The target is a bacterial DUF2789 domain-containing protein.

Target sequence: MELHNHSLATLFEQLGLASSQQEIESFIHRHSNELNRASELHQADFWNVGQATFLKEAKEDDANWAEVVDQLDALLRASHH

Starting minibinder sequence: SEAAARDAIETARINEFVLRRKLELIAELLESGNLEAARREIKNYKRSRKRRAKIFERKVRLVLQ

Modelled complex:
Amino acid sequence: MELHNHSLATLFEQLGLASSQQEIESFIHRHSNELNRASELHQADFWNVGQATFLKEAKEDDANWAEVVDQLDALLRASHH
Amino acid sequence: SEAAARDAIETARINEFVLRRKLELIAELLESGNLEAARREIKNYKRSRKRRAKIFERKVRLVLQ
Repeated sequence: MELHNHSLATLFEQLGLASSQQEIESFIHRHSNELNRASELHQADFWNVGQATFLKEAKEDDANWAEVVDQLDALLRASHH
Repeated sequence: SEAAARDAIETARINEFVLRRKLELIAELLESGNLEAARREIKNYKRSRKRRAKIFERKVRLVLQ
């Protein structure tokens, strides 16, 4: 049983992105205005095709990644004051 | 253990944040008349709530043993 098996860091590694806490925070800050309210996370323009496909499938599948993908989605939609 | 308690508290904070943001999004989509997106997000909310509750309950059991 892995208590931290799927964290934001492991999600970013799976997406091929730099995954330190600072890098994750910078990514969220940079892109937080790029996801409109009617769009799903995977539809944002800043993903490549493989990233978008993974995110769509992870969210729709009740597999191990769905909860951390939802966390990323919520973070990207938050105001970045 | 102290680590298990800290992890459960952090999970609860993340769960509250995520679920609150999903409800806010649903409300905004309904208010703007975007019913297709609202229905999608309601389904997503129900799935997320159920999964997060199961995970949180498991973590609480680890704290209490």

None of these binders has been made or assayed; all structures and binding effects are predictions.

The mutation L25M ranks far worse than the starting design, which remains the template, the best design so far. In the binder's first helix, L25 rests against target R37 and R77, whereas the methionine variant cannot be placed reliably. Both side chains are hydrophobic, so leucine's compact, branched shape may be what matters.

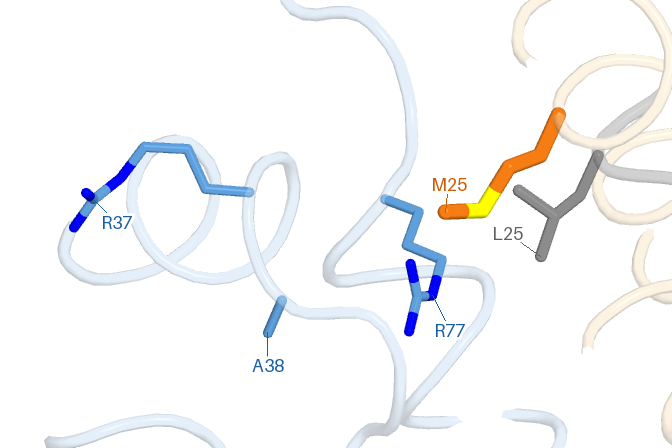
L25M beside target R37, A38 and R77, with the old side chain gray, the new one orange and target residues blue. The close-ups each come from a single predicted structure, whose polar contacts are dashed; the text goes by what most predictions agree on, which may be fewer bonds.

The variant R47W/R51A is expected to reduce affinity sharply. In the binder's second helix, R47 hydrogen-bonds to the backbone of target K59, while R51 forms a salt bridge with target D62 and a hydrogen bond to the A63 backbone. Removing these polar links could explain why no dependable complex emerges, although neither mutation is assessed alone.

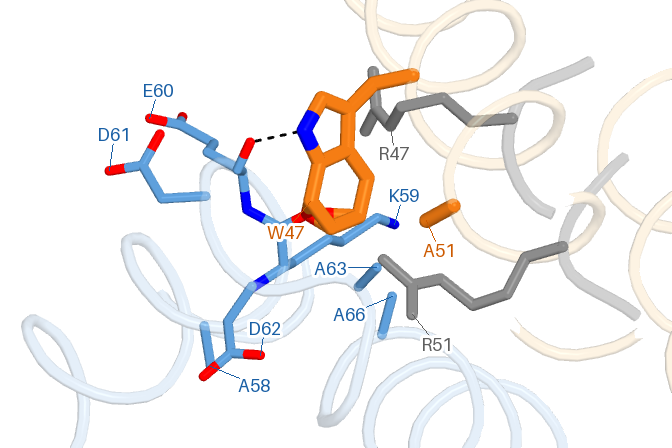
R47W/R51A with nearby target residues, including K59, D62 and A63.

E28F underperforms heavily in silico. Binder E28, in the first helix, lies against target R37 and pairs with its positive charge. Phenylalanine substitutes a bulky ring that cannot form a salt bridge, a plausible reason why the variant's binding mode is uncertain.

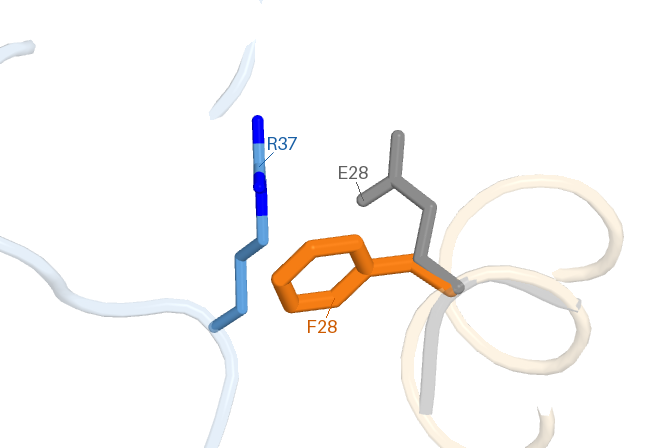
E28F laid onto the earlier design's pose, next to target R37.

R40K is far inferior by the score. From the second helix, binder R40 donates a hydrogen bond to the backbone of target A38 and forms a salt bridge with target E40. Lysine retains the charge but yields no credible pose, suggesting that this target loop favors arginine's reach and its several hydrogen-bond donors.

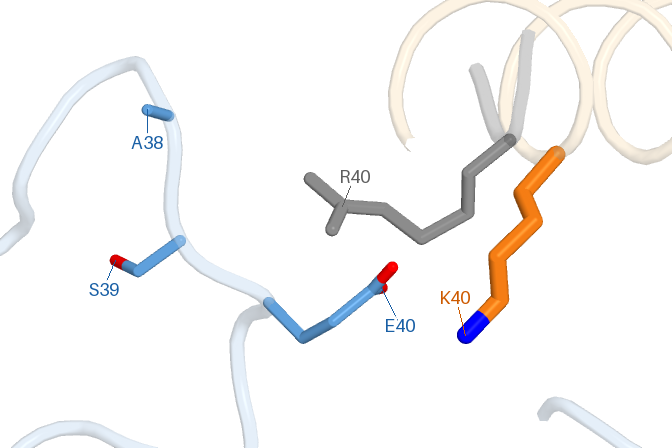
R40K alongside target A38, S39 and E40.

With L25Y, the design ranks far worse. Leucine's contacts with target R37 and R77 give way to an unresolved binding mode. As methionine also fares poorly, the site appears selective for shape, and a large aromatic ring may fit no better than a flexible chain.

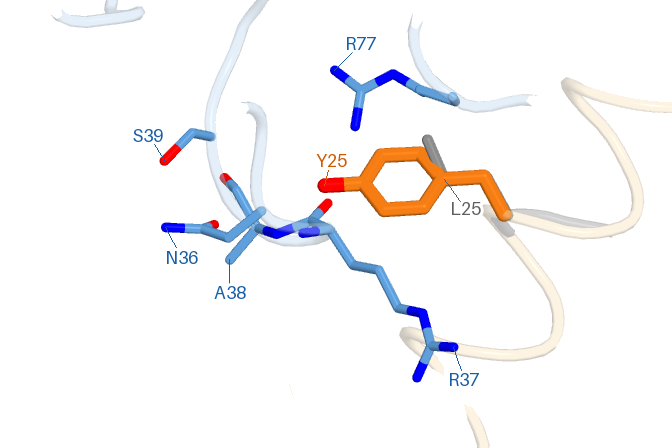
L25Y superimposed on the earlier design's pose, near target R37, A38 and R77.

S32D is expected to enhance affinity greatly and becomes the template. Serine at this first-helix position has no persistent partner, but aspartate forms a salt bridge with target R37. Elsewhere, binder I55 gains a contact with target E67. The added charge pair probably helps anchor the helix against the target loop.

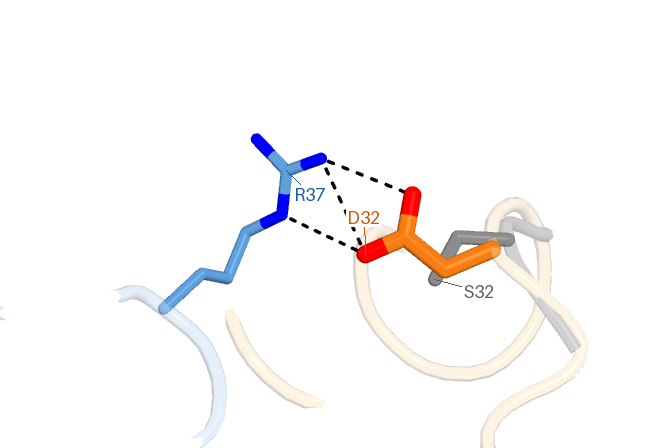
S32D and target R37.

On the new template, L25R underperforms by a wide margin. The leucine touching target R37 and R77 is replaced by a third positive side chain, and no reliable complex results. Repulsion may contribute, but the methionine and tyrosine variants point to loss of leucine's fit as the common cause.

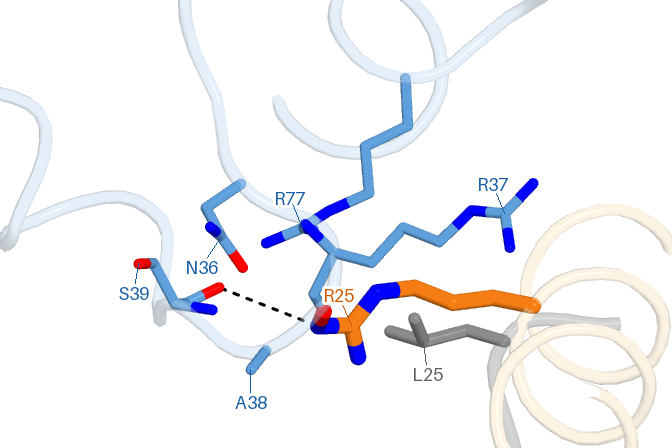
L25R among target residues including R37, A38 and R77.

The pair L29D/R47D ranks far worse. Binder L29 sits against target R37 and A38, while binder R47 only grazes target K59 and D62 in this template. The variant's placement is uncertain. Aspartate may remove useful nonpolar surface at position 29 or repel target D62 from position 47, and these possibilities cannot be separated.

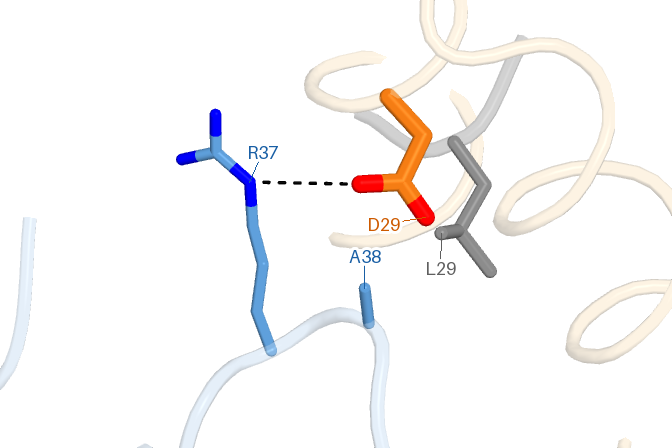
L29D next to target R37 and A38.

For V18K, a large reduction in affinity is expected. Binder V18 lies in the first helix against D70 and Q71 of a target helix. Although lysine could in principle pair with D70, no convincing pose is found, perhaps because a long, charged side chain is hard to accommodate where the helices meet.

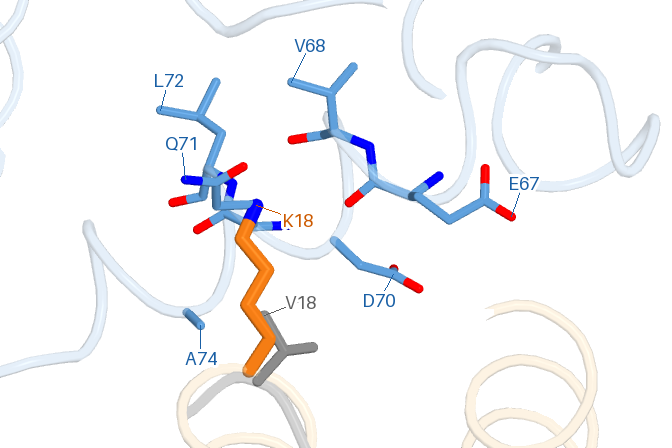
V18K overlaid on the earlier design's pose, with target residues including D70, Q71 and A74.

E41R is markedly inferior by the score. Binder E41, in the second helix, lies near target E40, so reversing its charge might seem to relieve a repulsion. Instead the variant lacks a well-defined binding mode, a result the contacts do not explain.

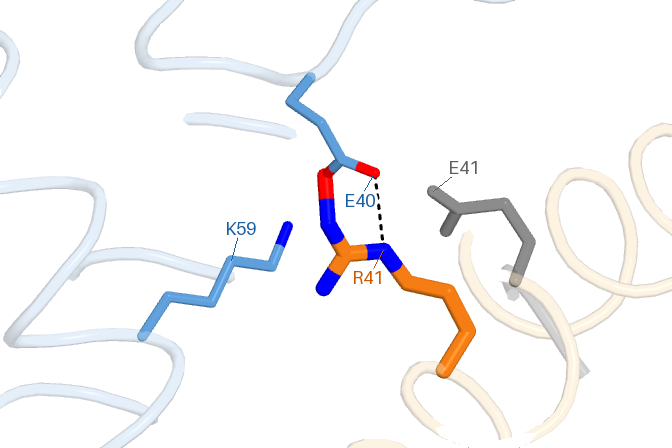
E41R with target E40 and K59.

F17Y/R51E underperforms severely in silico and cannot be positioned with confidence. Binder F17 covers target A74 and L75, where an added hydroxyl may be costly to bury. Binder R51 here forms salt bridges with target D62 and E67 and hydrogen bonds to the D62 and A63 backbone, so glutamate would face like charges. Either mutation, or both, could be responsible.

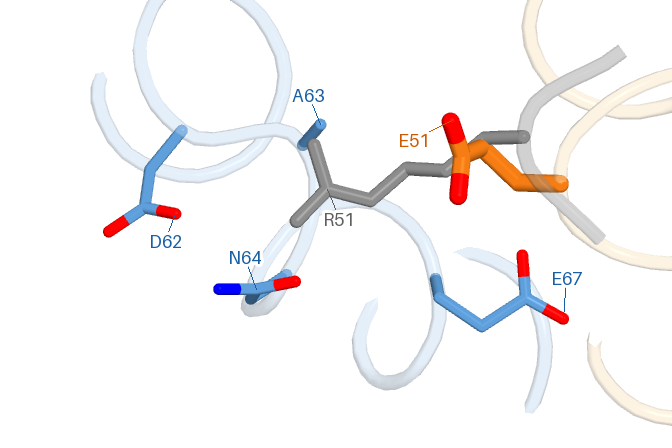
R51E near target D62, A63, N64 and E67.

I55T ranks far better and joins S32D in the template. Isoleucine at this second-helix position offers target E67 only nonpolar contact. Threonine preserves the contact and adds a hydrogen bond to E67, so its hydroxyl probably makes it a more suitable neighbor for the acidic residue.

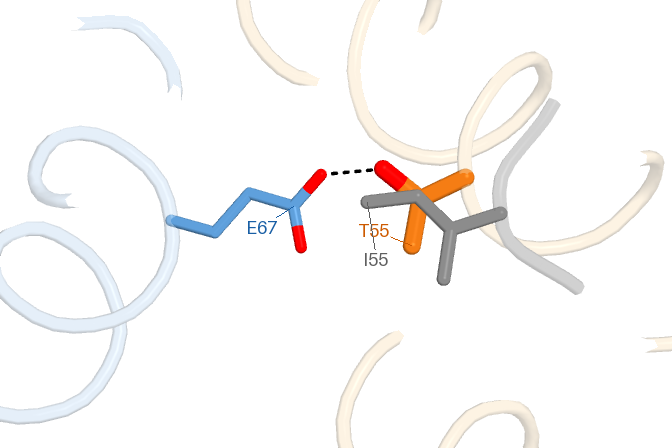
I55T and target E67.

E28D ranks about level with the template and is not retained. In this template, binder E28 touches target R37 without a salt bridge, whereas aspartate both touches it and forms one. The shorter acid seems to be tolerated, but the extra modelled interaction brings no clear advantage.

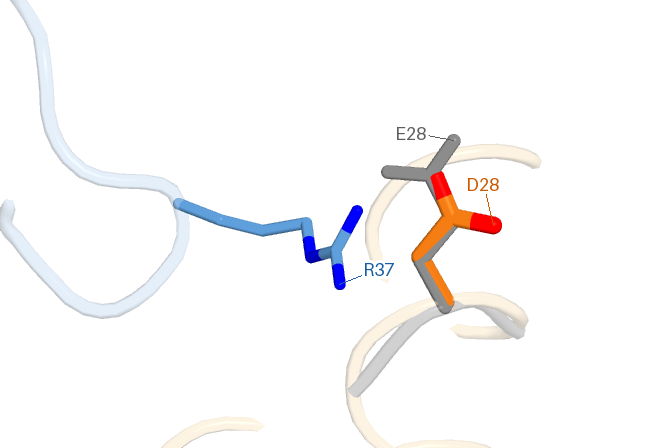
E28D beside target R37.

E10T is expected to reduce affinity and is set aside. Binder E10, early in the first helix, leans on H4 in the target's N-terminal loop, while threonine makes no lasting target contact. The shorter side chain presumably cannot span the gap.

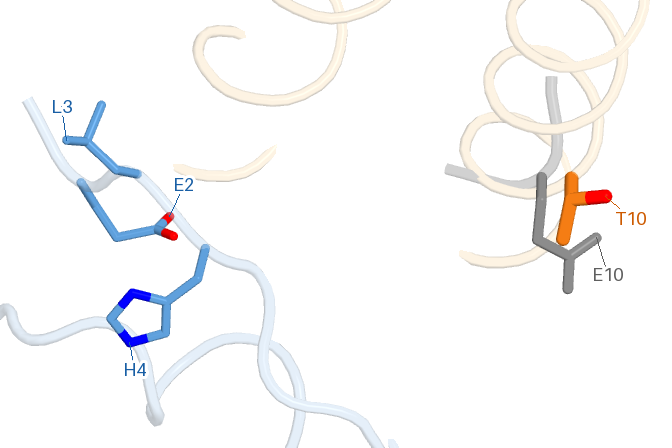
E10T with target E2, L3 and H4.

K46E is essentially equivalent by the score, leaving the template unchanged. Neither residue at this second-helix position consistently touches the target, which may explain why charge reversal is tolerated. Binder R21 also loses its hydrogen bond to the backbone of target R77, at no evident net cost.

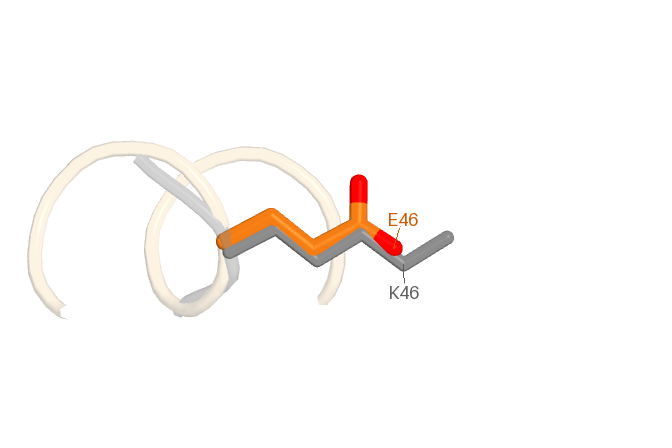
K46E, with no target residue close enough to be drawn.

R21V/R51V outperforms the template in silico, and both mutations are carried forward. Binder R21 contacts target A74 and A78 and hydrogen-bonds to the R77 backbone; valine keeps only the A74 contact. Binder R51, now lying against target A66 and E67 and paired with D70, gives way to a valine touching only E67. The shrinking contacts do not themselves explain the gain. Small nonpolar residues may cost less to immobilize and desolvate than arginines, but neither mutation can be credited individually.

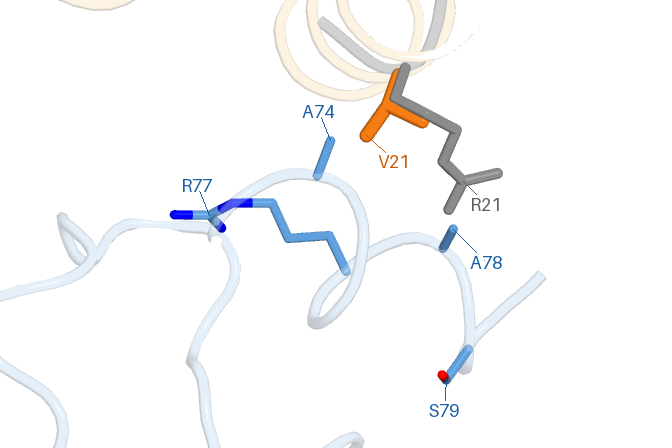
R21V near target A74, R77, A78 and S79.

E28Q/L29V is expected to leave affinity about the same and is not adopted. Binder Q28 still lies against target R37 but loses the salt bridge, and V29 only brushes R37, where leucine contacts both R37 and A38. Binder D32 may supply enough charge pairing to make these losses tolerable.

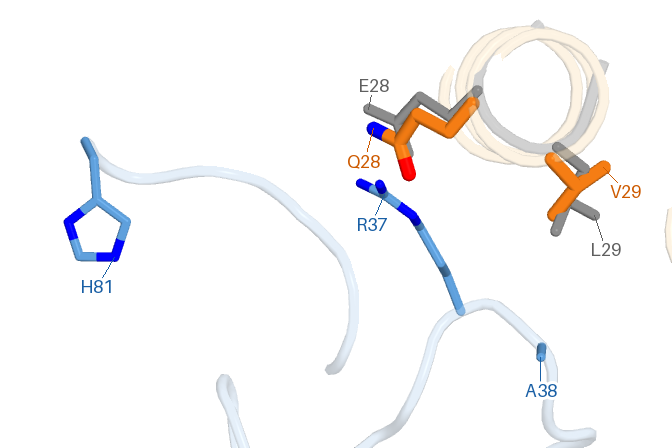
E28Q/L29V with target R37, A38 and H81.

V21L/N34V ranks far worse, so the template stands. Leucine extends the contact at binder position 21 from target A74 to A78 as well. Position 34, in a binder loop, only skims target A38 before and after, while binder A37 gains a contact with that residue. The added contacts do not account for the decline, which cannot be assigned to either mutation.

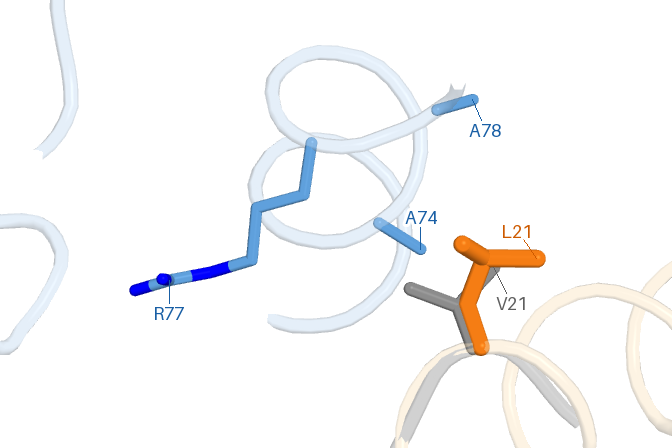
V21L beside target A74, R77 and A78.

The best design overall is R21V/S32D/R51V/I55T, which ranks far better than the start and has a confidently predicted interface.

Its sequence is: SEAAARDAIETARINEFVLRVKLELIAELLEDGNLEAARREIKNYKRSRKVRAKTFERKVRLVLQ

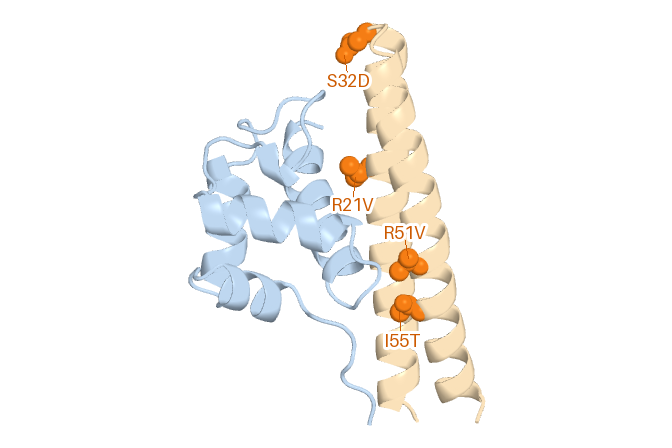
The whole final complex, with the target pale blue, the binder pale orange and side chains that differ from the start as orange spheres.

Against this target, the predictions favor a first helix with a nonpolar face and well-placed charges beside it. Binder I14, F17, V18 and V21 cover the target helix from D70 to A78, with binder K22 pairing with D70. Leucine is preferred at binder position 25, against target R37 and R77, and aspartate at position 32 supplies a salt bridge to R37. Position 28 accepts either acid, or glutamine when accompanied by L29V. On the second helix, the favored features are arginine at position 40 for the backbone of target A38 and a small hydrogen-bonding residue, threonine, at position 55 for target E67. Binder R47, S48 and R52 add hydrogen bonds, E10 is worth retaining, and valines at positions 21 and 51 are favored as a pair.

The predictions disfavor longer or aromatic replacements for binder L25, phenylalanine at position 28, lysine at position 18 or 40, and arginine at position 41. They also argue against R47W/R51A, L29D/R47D, F17Y/R51E and V21L/N34V as combinations. Broadly, they reward preserving the nonpolar fit while giving target R37 and E67 short, complementary polar partners.